The target is a bacterial GIY-YIG domain-containing protein: MSKWSDWRPFPDPRSGSYLSAPFGIGVYELRNRGTGELVLYGKSKNVARRMSSILPPPLGAGTRNNLAKREYVLKHLAEIDYRTMACADEAAALAAEANLRSSNKYRFPT

The starting nanobody, numbered sequentially along its chain like the target: DVQLQASGGGSVQAGGSLRLSCVASQNISSFYGLGWYRQVPGSQRERVALIGSTRKLYAGSVEGRFTISRDNAKNSIYLQMNNLKPEDSAVYYCRAFYNKEYWGQGTQVTVSS

The two are predicted to dock like this:
Amino acid sequence: MSKWSDWRPFPDPRSGSYLSAPFGIGVYELRNRGTGELVLYGKSKNVARRMSSILPPPLGAGTRNNLAKREYVLKHLAEIDYRTMACADEAAALAAEANLRSSNKYRFPT
Amino acid sequence: DVQLQASGGGSVQAGGSLRLSCVASQNISSFYGLGWYRQVPGSQRERVALIGSTRKLYAGSVEGRFTISRDNAKNSIYLQMNNLKPEDSAVYYCRAFYNKEYWGQGTQVTVSS
Repeated sequence: MSKWSDWRPFPDPRSGSYLSAPFGIGVYELRNRGTGELVLYGKSKNVARRMSSILPPPLGAGTRNNLAKREYVLKHLAEIDYRTMACADEAAALAAEANLRSSNKYRFPT
Repeated sequence: DVQLQASGGGSVQAGGSLRLSCVASQNISSFYGLGWYRQVPGSQRERVALIGSTRKLYAGSVEGRFTISRDNAKNSIYLQMNNLKPEDSAVYYCRAFYNKEYWGQGTQVTVSS
């Protein structure tokens, strides 16, 4: 059975912090700790690589599809937490993603 | 698991150059970042340079003198160090940003005046 990690502060690698996430299939979500708002979620065949696109420079560079999400996260970086769930396979990841989507509580729907 | 092996340290006169190498046990294109850090006895490791997919970041004290680079085909990252100064003397560590934190064993750089 897949299990969520604890919430962790979203890292700024320039300060020595790092993204602790599966280099494999799973789901992830981010929240604003100060407001309690869920910000975004995603599913990926490689969660660490997908989430790394959000990181501050030089490690993250964004994608053409995450500009608004990344802009929000970087603006509020000190208040952003993340957590991840490693999944055994694509079917488990799809089911987990569907549960996240059905909550319909994210600032940025995927 | 990821293993990193740093090499290329040595002794050099001030004004000289050295090139550090770090070889990874897996494809470095998978890592979301790579870096070089250094440490003198009694101090914490300090960031020297970071490299992402396209962008680089340097400590102010080395900017213009040091260049970080990567060669994905050789699973290697490099630190070219030019115009070395005695204050650059330290143990240099490579670092990989992957599913967790990975460090090389370090290589000593000694710059004599």

All structures and binding effects here are computed; none has been measured.

What happens to predicted binding if we go with R95K? The nanobody's Arg95, in CDR3, rests against target Gly16 and hydrogen-bonds to its backbone.

Prediction: Binding gets weaker, and the complex has no reliable pose. Lysine keeps the charge, but probably cannot match the reach and hydrogen-bonding geometry of arginine.

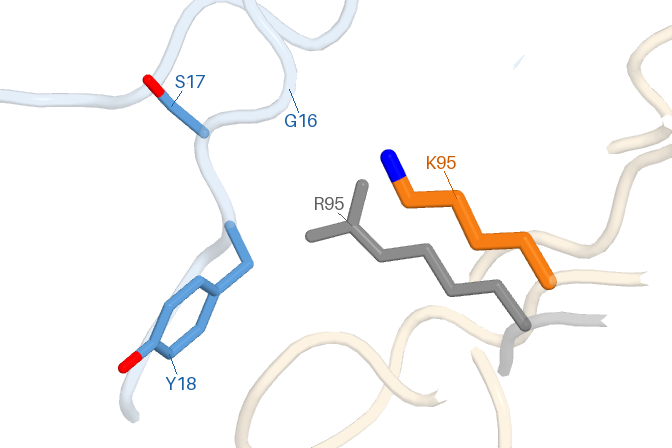
R95K near target Gly16, Ser17 and Tyr18, with the old side chain gray, the new one orange and the target blue. Here and below, any dashes link polar atoms that lie close in one sampled model; the text follows the consensus of the predictions, so the two can differ.

Relative to the baseline, still the starting design, would F97P be expected to raise or lower binding? Phe97, in CDR3, packs against target Pro13, Tyr18 and Leu59.

Prediction: Lower it, most likely. No clear binding mode emerges. Proline removes a broad aromatic surface and constrains the backbone, and either could hurt.

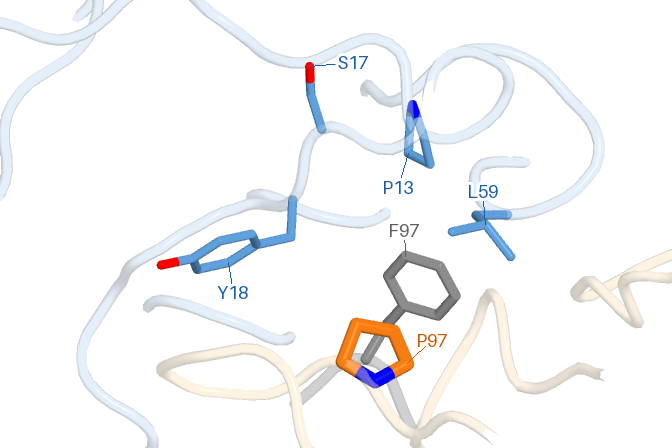
F97P overlaid on the baseline pose, near target Pro13, Tyr18 and Leu59.

Would G33R, G52N and Y98E together count as affinity-maturing in the model? Gly33 in CDR1 grazes target Leu59, Gly52 in CDR2 grazes Pro58 and Leu59, and Tyr98 in CDR3 lies against Phe23.

Prediction: No, they erode affinity, leaving the pose uncertain. Side chains replacing the glycines may crowd the target, though no single edit can be blamed.

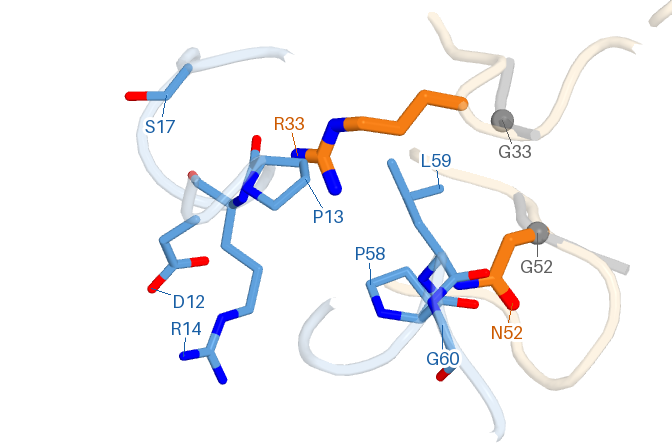
G33R and G52N overlaid on the baseline pose, near target Pro13, Arg14, Pro58 and Leu59.

Should S29D, G33S and Y98L be expected to give a gain-of-binding variant? Ser29 in CDR1 brushes target Arg49, Gly33 brushes Leu59, and Tyr98 meets Phe23.

Prediction: No, the variant loses binding and cannot be placed with confidence. Any attraction between the new aspartate and target Arg49 apparently falls short in this combination.

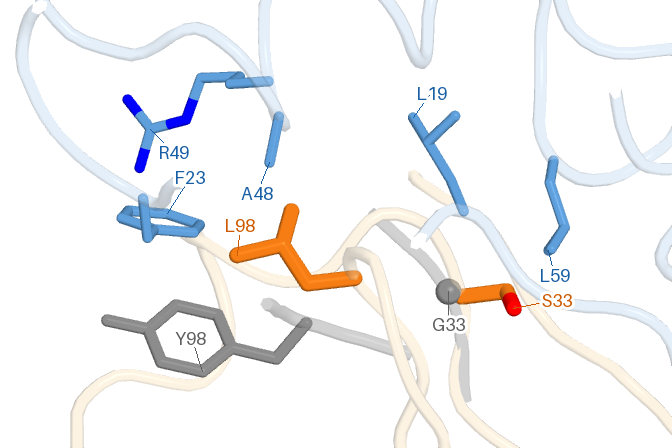
Y98L and G33S overlaid on the baseline pose, near target Phe23, Arg49 and Leu59.

So if we introduce F97V, does predicted binding go down? This replaces the ring that touches target Pro13, Tyr18 and Leu59.

Prediction: Yes, it drops, with no dependable pose. Valine is hydrophobic too, but probably too short to span this patch.

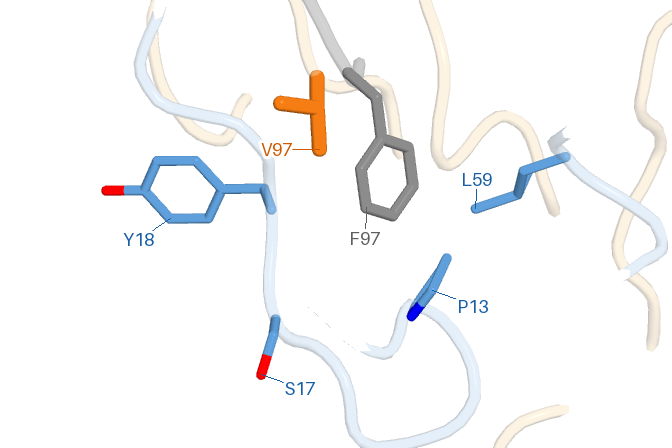
F97V near target Pro13, Tyr18 and Leu59.

What does R55Y do to modelled binding? Arg55, in CDR2, leans on target Pro58.

Prediction: Binding weakens, and the docking becomes uncertain. Aromatic rings often stack well on proline, but this site may not accommodate a bulky, rigid group.

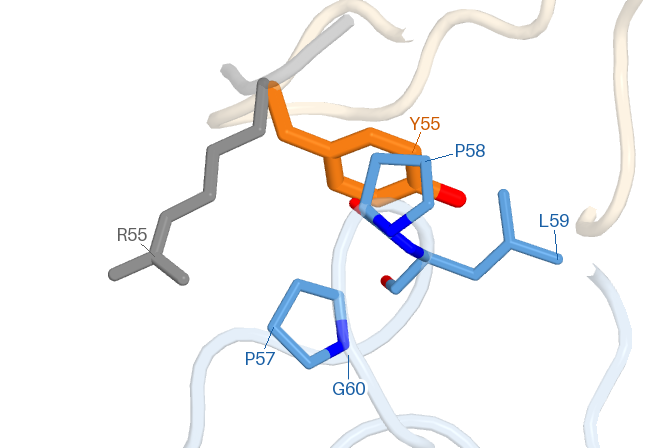
R55Y overlaid on the baseline pose, near target Pro57, Pro58 and Leu59.

Would K56P, F97T and E101K be expected to raise or lower binding? Lys56 in CDR2 skims target Pro58, Phe97 covers Pro13, Tyr18 and Leu59, and Glu101 in CDR3 contacts Tyr18.

Prediction: Lower it, most likely, and no pose stands out. Losing the Phe97 ring could be enough, although the proline and the charge reversal may contribute.

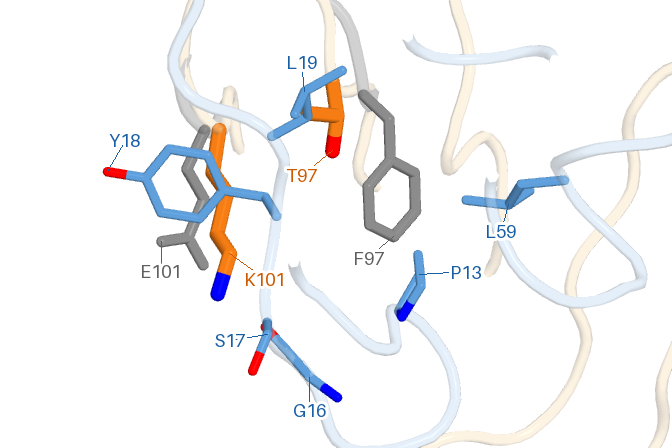
F97T and E101K overlaid on the baseline pose, near target Pro13, Tyr18 and Leu59.

Is F97R predicted to mature affinity? Again the edit removes the phenylalanine facing target Pro13, Tyr18 and Leu59.

Prediction: No, affinity erodes and the pose is unresolved. Arginine is long enough, but brings a charge to a largely nonpolar patch. Together, the substitutions here suggest a need for both size and hydrophobicity.

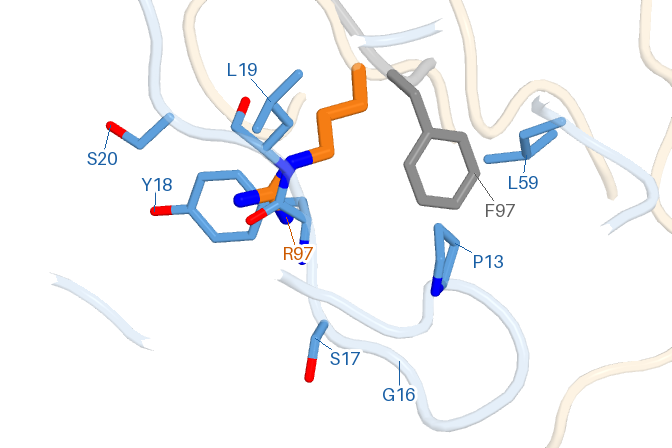
F97R overlaid on the baseline pose, near target Pro13, Tyr18 and Leu59.

Do S29A, S30D and R55G make a gain-of-binding variant in the model? Ser29 grazes target Arg49, its CDR1 neighbor Ser30 packs against Phe23, and Arg55 lies on Pro58.

Prediction: Yes, the variant gains binding and becomes the baseline. Asp30 keeps the Phe23 contact and forms a salt bridge with target Arg49, which also makes backbone hydrogen bonds with Ala29 and Asp30.

Gly55 hardly touches the target, but nanobody Ser53 now hydrogen-bonds to the backbone of target Pro58 and Leu59, and Thr54 to that of Pro58. Glycine may let CDR2 settle closer. The new bonds seem to outweigh two lost contacts, nanobody Leu50 with Pro58 and Phe97 with Leu59, though credit cannot be split among the edits.

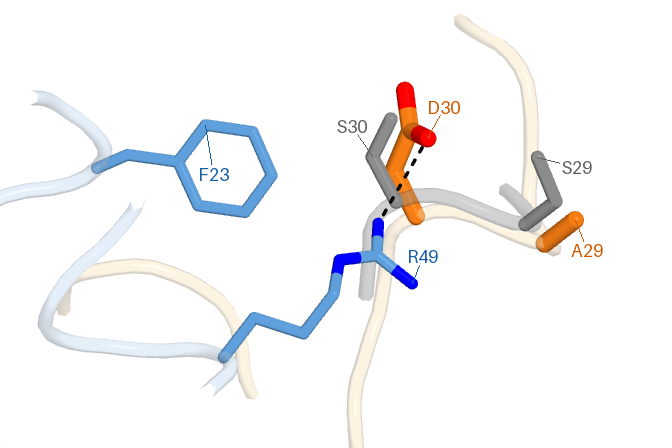
S30D and S29A near target Phe23 and Arg49.

If we introduce N99W, does predicted binding go down? Asn99, in CDR3, shares a backbone-to-backbone hydrogen bond with target Ala21.

Prediction: No, it holds about steady, and the edit is not kept. Trp99 packs against target Phe23, but the Ala21 bond goes, as do the CDR1 backbone bonds to Arg49 and nanobody Lys100's contact with Tyr18. The gains and losses plausibly cancel.

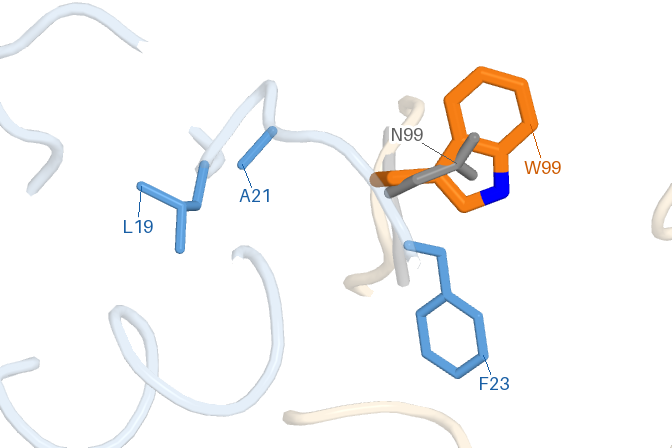
N99W near target Leu19, Ala21 and Phe23.

What happens to computed binding with A29S? Ala29 makes a backbone hydrogen bond with target Arg49.

Prediction: It improves, and the restored serine joins Asp30 and Gly55 in the baseline. Ser29 only brushes Arg49, so the contacts do not explain the gain. The earlier improvement evidently did not need alanine.

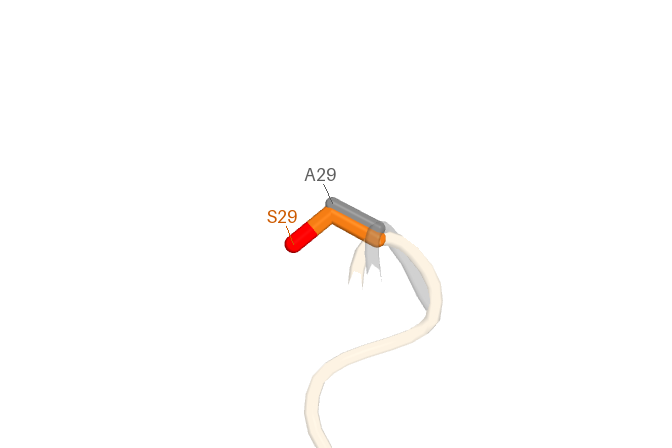
A29S, with no target residue close enough to draw.

Relative to this baseline, would G55F be expected to raise or lower binding? Gly55 makes only glancing contact with target Pro58.

Prediction: Lower it sharply, most likely, with no trustworthy pose. Phenylalanine probably denies CDR2 the room or backbone shape it needs to bond with the target loop.

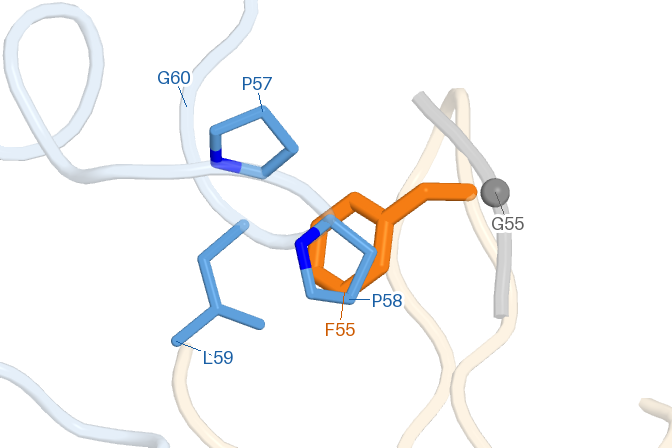
G55F overlaid on the baseline pose, near target Pro57, Pro58 and Leu59.

Would S29W, S53T and T54Y be predicted to mature affinity? Ser29 skims target Arg49. In CDR2, Ser53 bonds to the backbone of target Pro58 and Leu59, while Thr54 bonds to that of Pro58 and touches Ala61.

Prediction: No, affinity erodes severely, and no convincing complex forms. All three edits add bulk, two where the backbones meet, so crowding is a plausible cause.

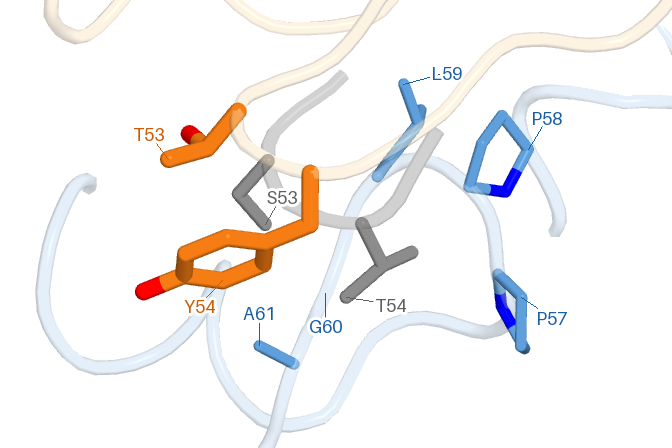
T54Y and S53T overlaid on the baseline pose, near target Pro58, Leu59 and Ala61.

Should F31Y be considered a predicted gain-of-binding variant? Phe31, in CDR1, has no lasting contact with the target.

Prediction: No, it loses binding. Tyr31 makes no stable contact either, yet nanobody Asn99 loses its bond to target Ala21, and Lys100 leaves target Tyr18. The added hydroxyl may disturb CDR3 indirectly.

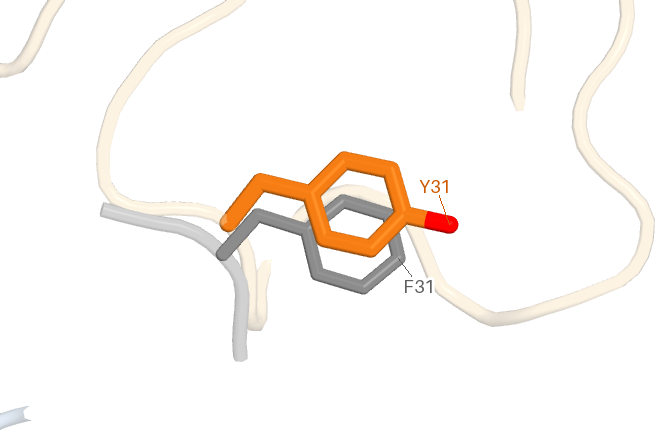
F31Y, with no target residue near enough to show.

So if we introduce S29N, D30S and G55R, does modelled binding go down? Ser29 brushes target Arg49, Asp30 contacts Phe23 and salt-bridges Arg49, and Gly55 skims Pro58.

Prediction: Yes, it drops steeply. Asn29 gains a backbone hydrogen bond with target Arg49, but the salt bridge disappears. Arg55 returns to target Pro58, and nanobody Leu50 and Phe97 regain their old contacts, while Ser53 and Thr54 lose the bonds they had gained. This near-reversal of the earlier change supports the value of Asp30 and Gly55 as a pair.

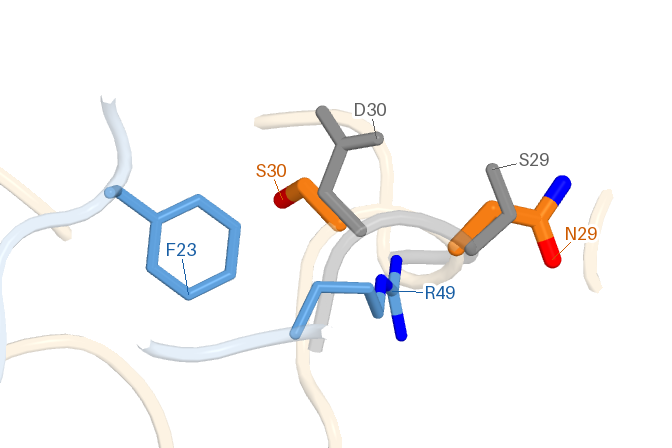
D30S and S29N near target Phe23 and Arg49.

What happens to predicted binding if we go with G52F? Gly52 lightly touches target Pro58 and Leu59.

Prediction: Binding gets much weaker, and the nanobody finds no settled position. As the trial containing G52N hinted, there is probably little room for a side chain here.

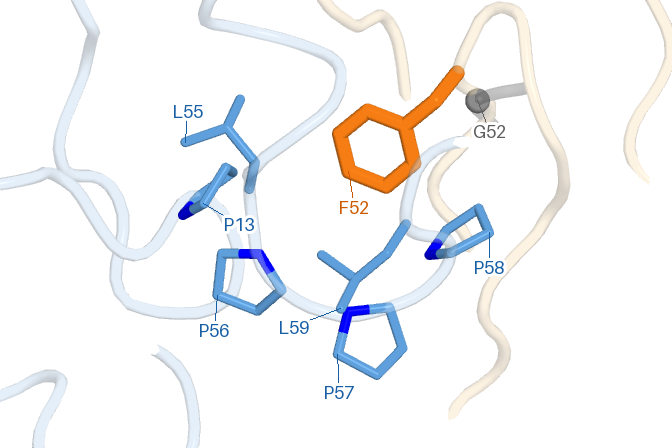
G52F near target Pro57, Pro58 and Leu59.

Would S29Y, G55K and E101D be expected to raise or lower binding? Ser29 and Gly55 graze target Arg49 and Pro58 respectively, and Glu101 rests on Tyr18.

Prediction: Lower it greatly, most likely, leaving the pose in doubt. Losing Gly55 fits the other setbacks at that position, but the added ring and shortened acid could also matter.

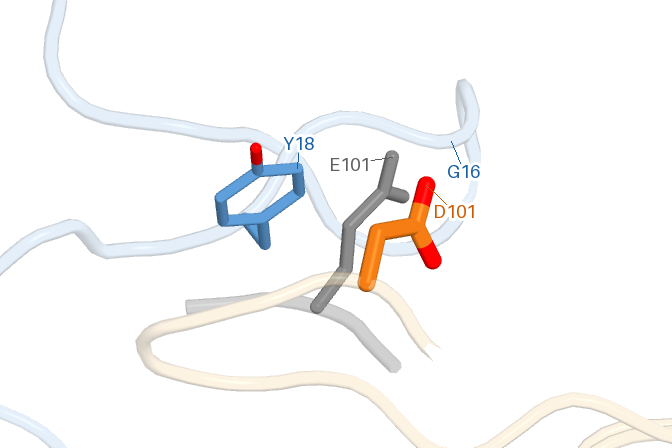
E101D near target Gly16 and Tyr18.

Would Y98R count as affinity-maturing in the model? Tyr98 packs against target Phe23.

Prediction: Yes, it matures affinity by a wide margin and is kept. Arg98 still lies against Phe23, where its charged group could interact favorably with the aromatic ring. Nanobody Asn99 now touches Phe23 too, Tyr32 reaches target Pro13, and Leu50 trades target Arg14 for Leu59. The whole interface may be seating better.

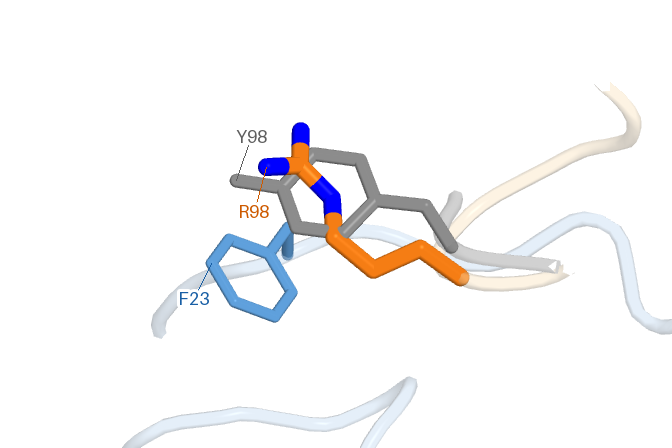
Y98R near target Phe23.

The best design carries S30D, R55G and Y98R, has a confidently modelled interface, and is predicted to bind far better than the start: DVQLQASGGGSVQAGGSLRLSCVASQNISDFYGLGWYRQVPGSQRERVALIGSTGKLYAGSVEGRFTISRDNAKNSIYLQMNNLKPEDSAVYYCRAFRNKEYWGQGTQVTVSS

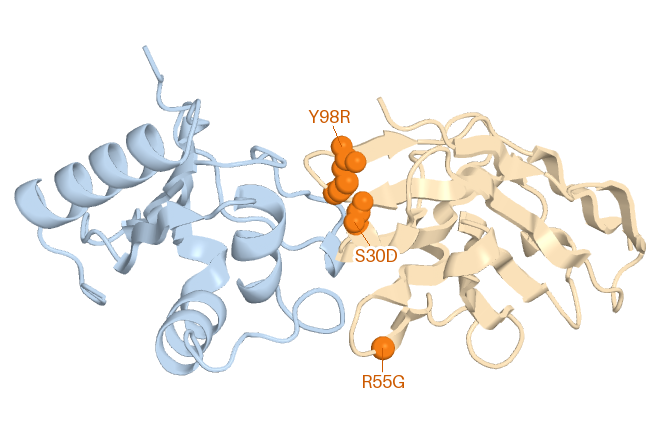
The final complex, with the target pale blue, the nanobody pale orange and the changed side chains as orange spheres.

For this target, the predictions favor an acid at nanobody position 30 to pair with target Arg49, and arginine at 98 against target Phe23. They favor keeping the aromatic Phe97 on target Pro13 and Tyr18, and Arg95 bonded to the backbone of target Gly16. In CDR2, they favor glycine at 52 and 55, with small, polar Ser53 and Thr54 bonding to the target backbone around Pro58.

Nanobody Tyr32 also carries much of the modelled interface, touching target Pro13, Leu19, Ser52, Leu55 and Leu59, while framework Arg47 and CDR2 Leu57 hold target Arg14. None of these three was varied, so their preferences are untested.

The predictions argue against bulk at nanobody positions 52 and 55, small or charged replacements for Phe97, and assuming that conservative swaps such as R95K and F31Y are harmless.